Design review of a minibinder against HPr

The target is the phosphocarrier protein HPr from Adhaeretor mobilis.

Target sequence: MNEPVQRTVVVTNPQGIHLRPAEQIARLAEQFESEITISHETFSVDAKSIIHVMTLAAREGVKLTLSARGPDAQEAVDALVQLVESDFVDDKSKTESMKQ

Starting binder sequence: SRQLLVFRTFSRAYSLFKAGKTEKEVRDELLSQGYSLRVARTAAENARRVFEQVNGPEDESPNAKEKVEKGMAALEKAVAAKIAAGEKDEDNN

A model of the two together, with the target as the first chain:
Amino acid sequence: MNEPVQRTVVVTNPQGIHLRPAEQIARLAEQFESEITISHETFSVDAKSIIHVMTLAAREGVKLTLSARGPDAQEAVDALVQLVESDFVDDKSKTESMKQ
Amino acid sequence: SRQLLVFRTFSRAYSLFKAGKTEKEVRDELLSQGYSLRVARTAAENARRVFEQVNGPEDESPNAKEKVEKGMAALEKAVAAKIAAGEKDEDNN
Repeated sequence: MNEPVQRTVVVTNPQGIHLRPAEQIARLAEQFESEITISHETFSVDAKSIIHVMTLAAREGVKLTLSARGPDAQEAVDALVQLVESDFVDDKSKTESMKQ
Repeated sequence: SRQLLVFRTFSRAYSLFKAGKTEKEVRDELLSQGYSLRVARTAAENARRVFEQVNGPEDESPNAKEKVEKGMAALEKAVAAKIAAGEKDEDNN
């Protein structure tokens, strides 16, 4: 069984997925071996690329599908879901950022 | 592919904003190149948002601004390579 792990989330960040959230997504996604895709309707992008993520242009209220395939796919999806649901609360990703 | 369509139109729109074009001029240029109104409007709106975030007075992520600019150049090269390999825009409605 090689089905991808998928979760749907809603962007609740008032500014949407702009430069800073896109960077946070890409940096978090890079920590996982799995291939990770973010989709909006029929458009899918590589979660590990800042510019790809920014082309989503997801605004507040947009529904995204997080999809991962690989050895750590569940952990990857769980982490990205938490990031999106926390409204991208991040400021110092090295010392105070909690990677759970 | 849809990715090629989005990336190609986004890249063209972004370059036009760098050249000082307005959103209307960007949309009109894309229309003149044969893209649908929906595609042209979406690309112009999205590229404008990114351009303003990268080139505005924001200072929250200076390394990200540099990485985005480099990523745009790499995106253009990847688009050109896909076109040269025969990949086509999938949807232009």

Nothing here has been measured in an assay: all structures and effects on binding are model predictions.

Trial 1 makes Q53M and A64I, and the variant underperforms the starting design in silico. In that parent, binder Gln53 rests against target His18 and hydrogen bonds to the backbone of target Leu19, which binder Ala64 also touches. The variant cannot be placed reliably. Methionine cannot donate that hydrogen bond and isoleucine may crowd Leu19, so either mutation could be responsible.

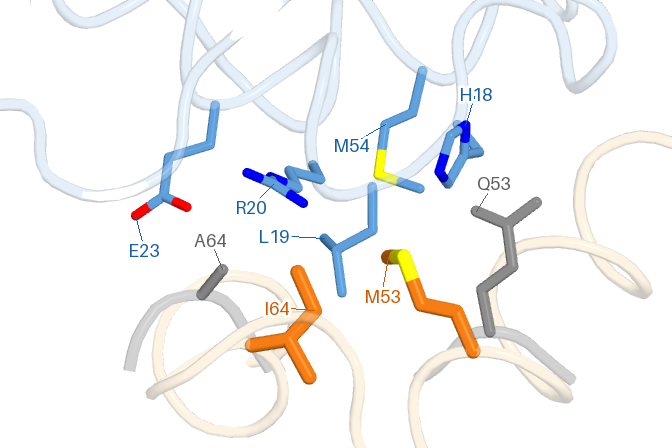
Q53M and A64I are laid onto the parent's pose near target His18, Leu19 and Met54, with old side chains gray, new ones orange and target residues blue. Only one of the repeated predictions is pictured each time, with dashes for its possible hydrogen bonds; the text counts only contacts that most of the models share.

Trial 2 pairs R49E with G71W and also underperforms in silico. Binder Arg49 lies near target Arg59, so reversing its charge should ease a repulsion, yet no dependable pose emerges. Binder Gly71 only grazes target Ile51, and there may be no room there for tryptophan, though the two effects cannot be separated.

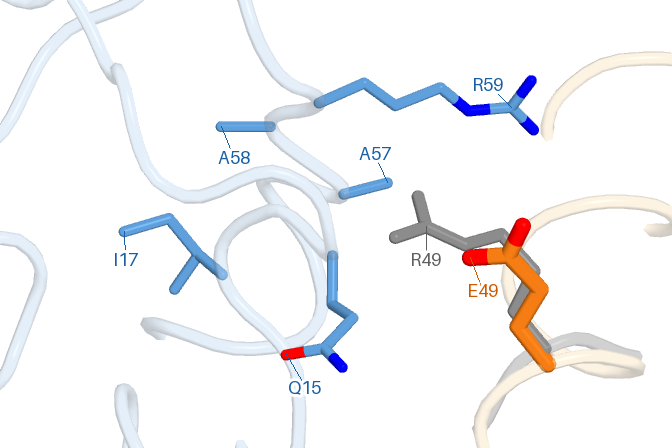
R49E is laid onto the parent's pose near target Ala57, Ala58 and Arg59.

In trial 3, E58S and L75M together outperform the parent in silico. Binder position 58, in a loop, makes no lasting target contact with either side chain. On helix 4, Leu75 lies against target His52, whereas Met75 meets target Ile51. Flexible methionine may fit this nonpolar surface better, although a contribution from the loop is possible. Both mutations are carried forward.

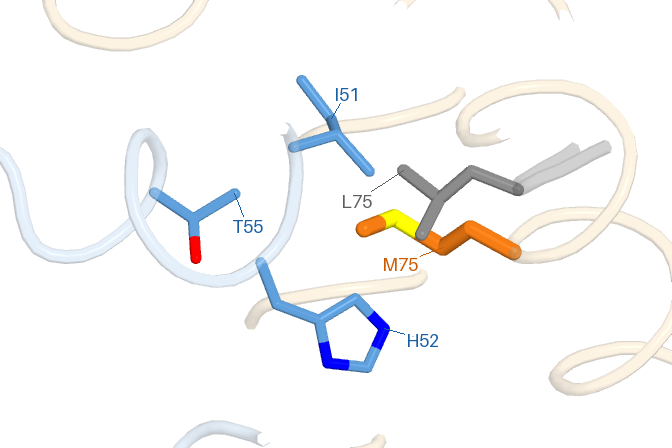
L75M is shown with target Ile51, His52 and Thr55.

Trial 4 introduces N46L alone, which outperforms the new parent in silico. Asn46, on binder helix 3, only brushes target Ala57, while Leu46 settles against target Thr55. The likely gain is that a nonpolar side chain can cover the threonine's methyl group without burying an amide. Leu46 is kept.

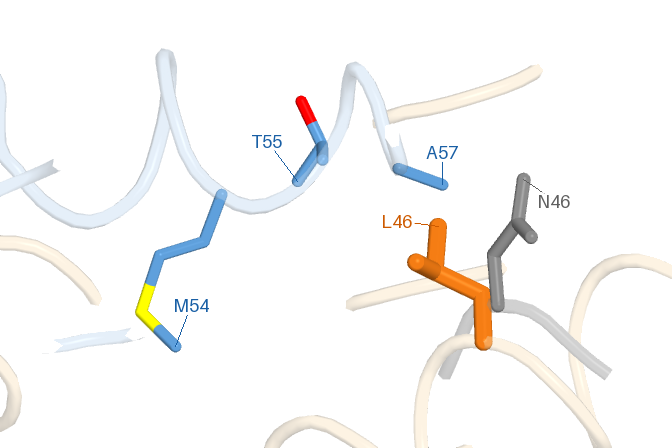
N46L is shown with target Met54, Thr55 and Ala57.

Trial 5 combines Q3D, L46F and R49P, and underperforms by a wide margin in silico. In the parent, binder Gln3 touches target Phe43 and hydrogen bonds to the backbone of target Ser44, binder Leu46 covers target Thr55, and binder Arg49 has no regular partner. The variant's placement is uncertain, and each mutation is suspect: aspartate is shorter and lacks the amide, phenylalanine may be too bulky, and proline tends to break a helix.

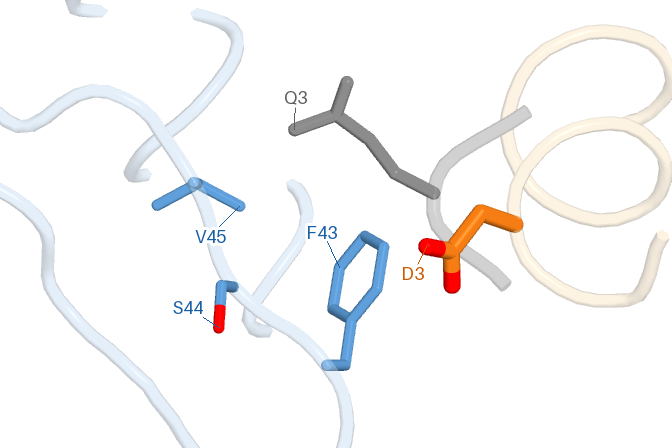
Q3D is shown with target Phe43, Ser44 and Val45.

Trial 6, the single mutation F10P, greatly underperforms in silico. Phe10 on binder helix 1 lies across target Ile51 and Thr55, and with proline there the model settles on no clear complex. Proline both removes the aromatic surface and takes away a backbone hydrogen bond donor, so the loss may reflect packing, helix stability or both.

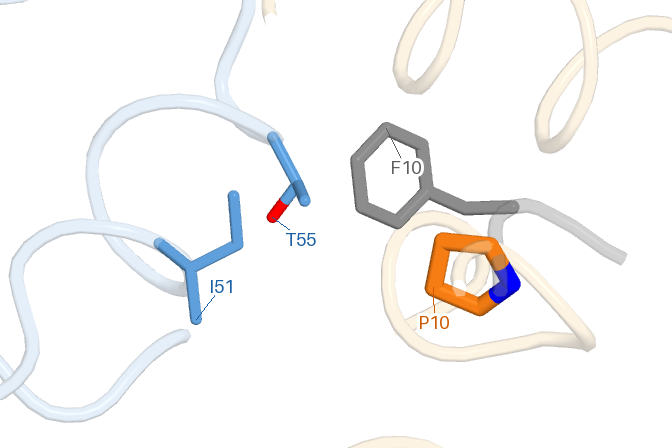
F10P is laid onto the parent's pose beside target Ile51 and Thr55.

With R2E and L46E, trial 7 underperforms heavily in silico. The parent sets Arg2 against target Phe43 and Leu46 against target Thr55, while the variant has no trustworthy pose. Glutamate at 46 would put a charge where leucine was favored over asparagine, consistent with a nonpolar site. Losing the arginine beside an aromatic ring may also matter.

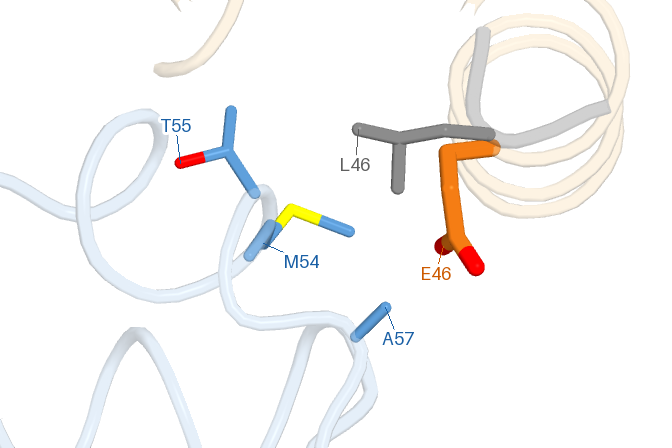
L46E is laid onto the parent's pose near target Met54, Thr55 and Ala57.

Trial 8 makes R2K and F10G, and the pair underperforms severely in silico. The parent's contacts, from Arg2 to target Phe43 and from Phe10 to target Ile51 and Thr55, can no longer be traced reliably. Lysine preserves the positive charge, whereas glycine removes a whole side chain and loosens a helix. F10G is therefore the likelier cause, in line with trial 6.

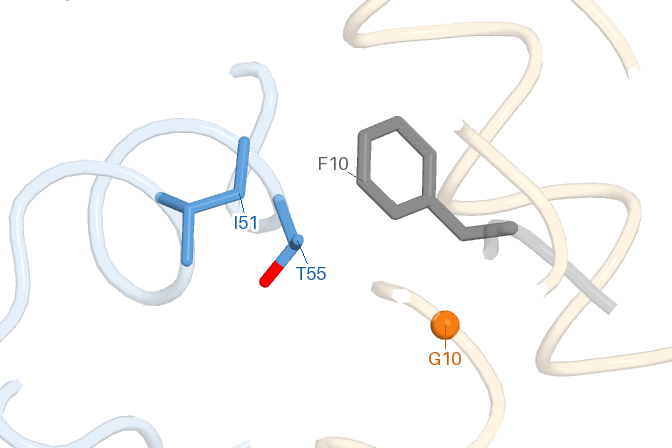
F10G is shown with target Ile51 and Thr55.

In trial 9, V50L, Q53L and D59N underperform by a large margin in silico. In the parent, Val50 touches target Met54, and Gln53 meets target His18 and Met54 while bonding to the Leu19 backbone. Binder Asp59 has no persistent contact. The variant's pose is unresolved, but leucine at 53 cannot supply that hydrogen bond. This is a plausible cause that does not clear the other mutations.

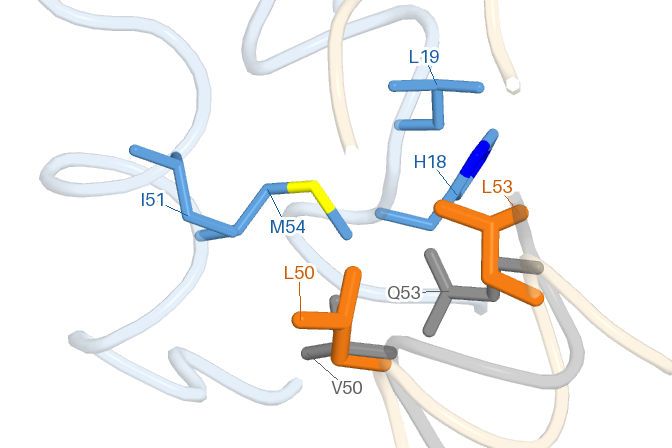
Q53L and V50L are shown with target His18, Leu19, Ile51 and Met54.

Trial 10 joins R2E to E60Q and strongly underperforms in silico. Binder Glu60 reaches from a loop to touch target Leu19 and form a salt bridge with target Arg20. Glutamine has a similar shape but no charge, and no credible complex is predicted. The salt bridge may be important, but R2E, which alters the contact with target Phe43, is shared with trial 7 and could account for both results.

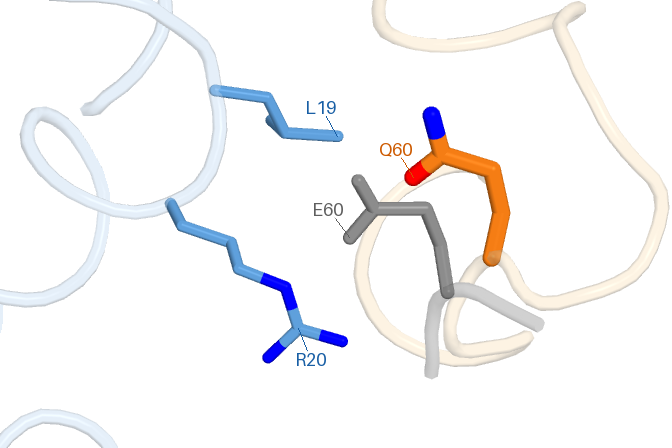
E60Q is laid onto the parent's pose beside target Leu19 and Arg20.

Trial 11 brings L46Q, Q53F and M75S, a set that greatly underperforms in silico. Binder Leu46 and Met75, which cover target Thr55 and Ile51, both turn polar, while binder Gln53 loses the amide that bonds to target Leu19. With no reliable pose, the inference is only that the chemistry is mismatched at one or more of these sites.

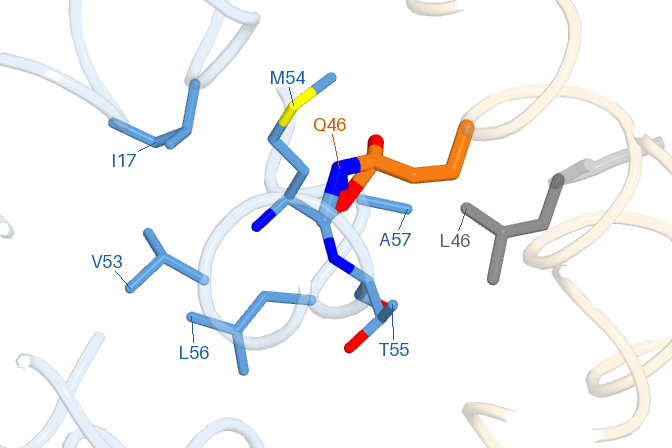
L46Q is shown with target residues including Met54, Thr55 and Ala57.

M72V and M75L make up trial 12, which underperforms sharply in silico. Both binder methionines reach from helix 4 to target Ile51, and the variant cannot be positioned with confidence. Valine is shorter and less suited to a helix, while M75L undoes part of trial 3. Both replacements are nonpolar, which suggests that reach and shape matter here as well.

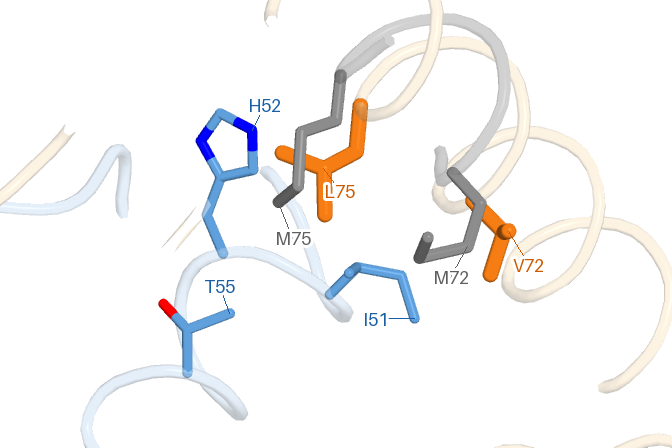
M75L and M72V are shown with target Ile51, His52 and Thr55.

Trial 13 combines V50I, D59E and M72F, and outperforms the parent in silico. Binder Ile50 keeps valine's contact with target Met54 and extends to target Thr55. Binder Glu59, like the aspartate before it, has no lasting partner, and binder Phe72 only skims target Ile51, where methionine made fuller contact. Better filling at position 50 is the most visible explanation, but no variant isolates it. All three mutations pass into the parent.

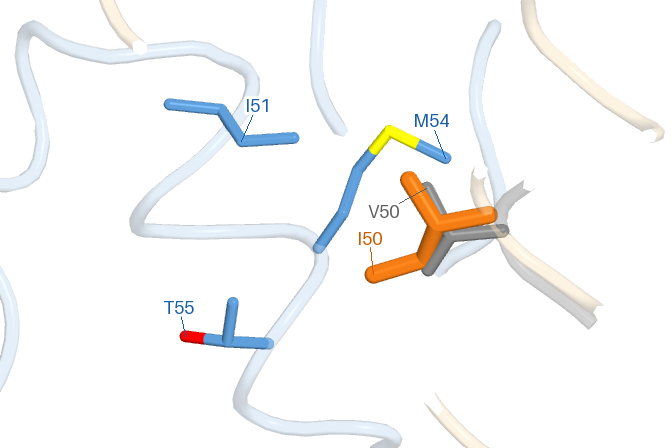
V50I is shown with target Ile51, Met54 and Thr55.

Trial 14 makes F7T alone and underperforms by a wide margin in silico. Binder Phe7 spans target Phe43, Val45, His52 and Thr55, whereas Thr7 holds none of them steadily. Farther away, binder Gln53 loses its contact with target His18. A small polar side chain probably leaves this patch unfilled and lets the binder shift.

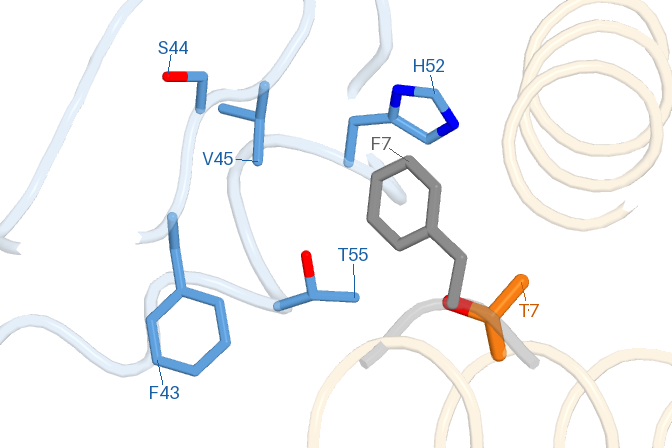
F7T is shown with target Phe43, Val45, His52 and Thr55.

In trial 15, F7L with G71V underperforms heavily in silico. No dependable pose is found. Leucine is nonpolar but smaller than the ring it replaces between target Phe43 and His52, and valine adds a branched side chain where binder Gly71 passes close to target Ile51. This trial alone cannot distinguish lost packing from added crowding.

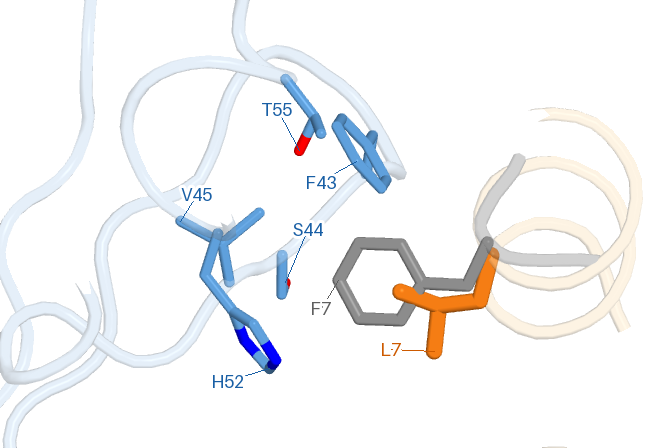
F7L is laid onto the parent's pose near target Phe43, Val45, His52 and Thr55.

Trial 16 pairs F7L with V39T, and this variant outperforms the parent in silico. Binder Leu7 retains target Phe43 and His52 but gives up Val45 and Thr55. Binder position 39 has no regular target contact before or after. Elsewhere, binder Gln3 gains packing against target Ser44, binder Tyr14 and Ile50 both reach target Ile51, and binder Arg2 leaves target Phe43. Leucine may let the helices seat differently, though V39T could contribute indirectly. Both mutations are kept. The contrast with trial 15 points to G71V as the likely problem there, which also fits the G71W result in trial 2.

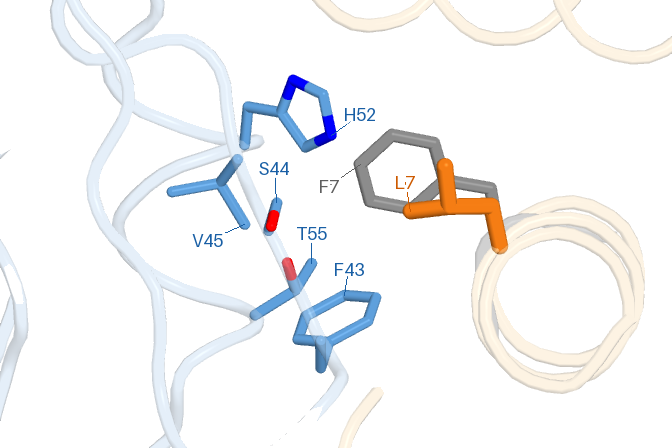
F7L is shown with target Phe43, Ser44, Val45, His52 and Thr55.

Trial 17, with L7V and R49K, underperforms severely in silico. Binder Leu7 contacts target Phe43 and His52, while binder Arg49 only grazes target Ala57. The variant's placement is unclear. Because R49K is a conservative change at a marginal contact, the likelier cause is valine, which shares the short, beta-branched shape of the threonine in trial 14.

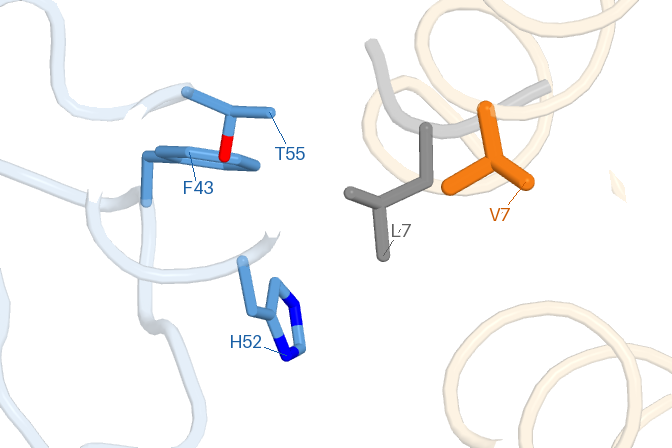
L7V is laid onto the parent's pose near target Phe43, His52 and Thr55.

In trial 18, F72L by itself underperforms in silico. Binder Phe72 now sits against target Ile51 in the parent, and leucine scarcely reaches it. Binder Tyr14 and Ile50 also lose target Ile51, and the salt bridge from binder Glu60 to target Arg20 disappears. The larger side chain seems to help hold an orientation that supports these other contacts.

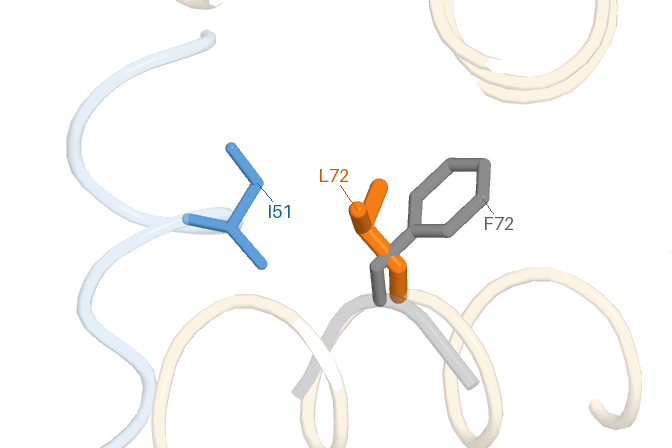
F72L is shown with target Ile51.

Trial 19 makes L7S and F10I, and greatly underperforms in silico. Both mutations alter the face of binder helix 1 that covers target Phe43, His52, Ile51 and Thr55, and no convincing complex results. Serine is probably too small and polar, and isoleucine may lack the ring's reach, but their shares of the loss are unknown.

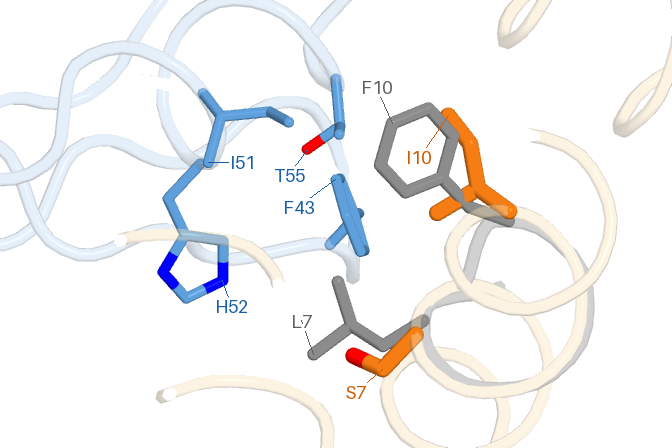
L7S and F10I are laid onto the parent's pose near target Phe43, Ile51, His52 and Thr55.

The best design overall comes from trial 16 and carries F7L, V39T, N46L, V50I, E58S, D59E, M72F and L75M. It far outperforms the starting design in silico, and its interface is predicted with confidence.

Final binder sequence: SRQLLVLRTFSRAYSLFKAGKTEKEVRDELLSQGYSLRTARTAAELARRIFEQVNGPSEESPNAKEKVEKGFAAMEKAVAAKIAAGEKDEDNN

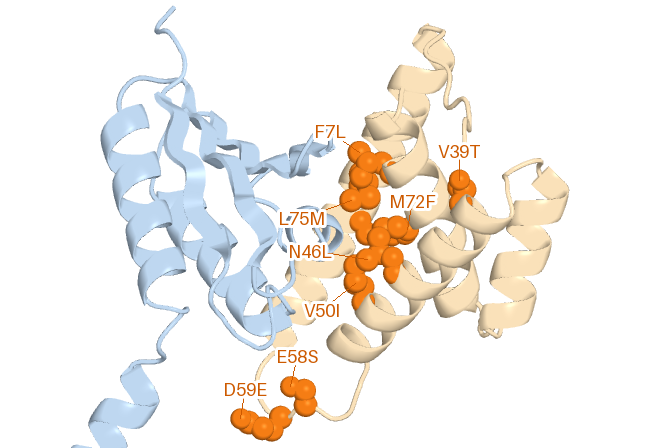
The whole final complex is shown with the target pale blue, the binder pale orange and side chains that differ from the start as orange spheres.

The predictions favor a binder that covers target Phe43, Ile51, His52, Met54 and Thr55 with well-fitted nonpolar side chains. On binder helix 1, that means leucine or phenylalanine at 7 and phenylalanine at 10. On helix 3, leucine at 46 is an improvement on its own, while isoleucine at 50 has support only in combination. On helix 4, phenylalanine is preferred to leucine at 72, and methionine at 75 is favored as part of a pair. Binder Val6 also touches target Phe43, binder Tyr14 and Val68 touch target Ile51, and binder Lys67 and Val68 meet the target's own Ile50, but these binder positions are untested.

Around that patch, the favored designs keep binder Gln3 and Gln53 for hydrogen bonds to the backbones of target Ser44 and Leu19, and an acidic binder Glu60 opposite target Arg20. Every variant that replaces one of them underperforms in silico, though always with other mutations present.

The predictions argue against proline in the contacting helices, short or polar side chains at binder position 7, and loss of the ring at 10. With less certainty, they also disfavor polar residues at 46 and 75, nonpolar replacements for Gln53, and added bulk at Gly71.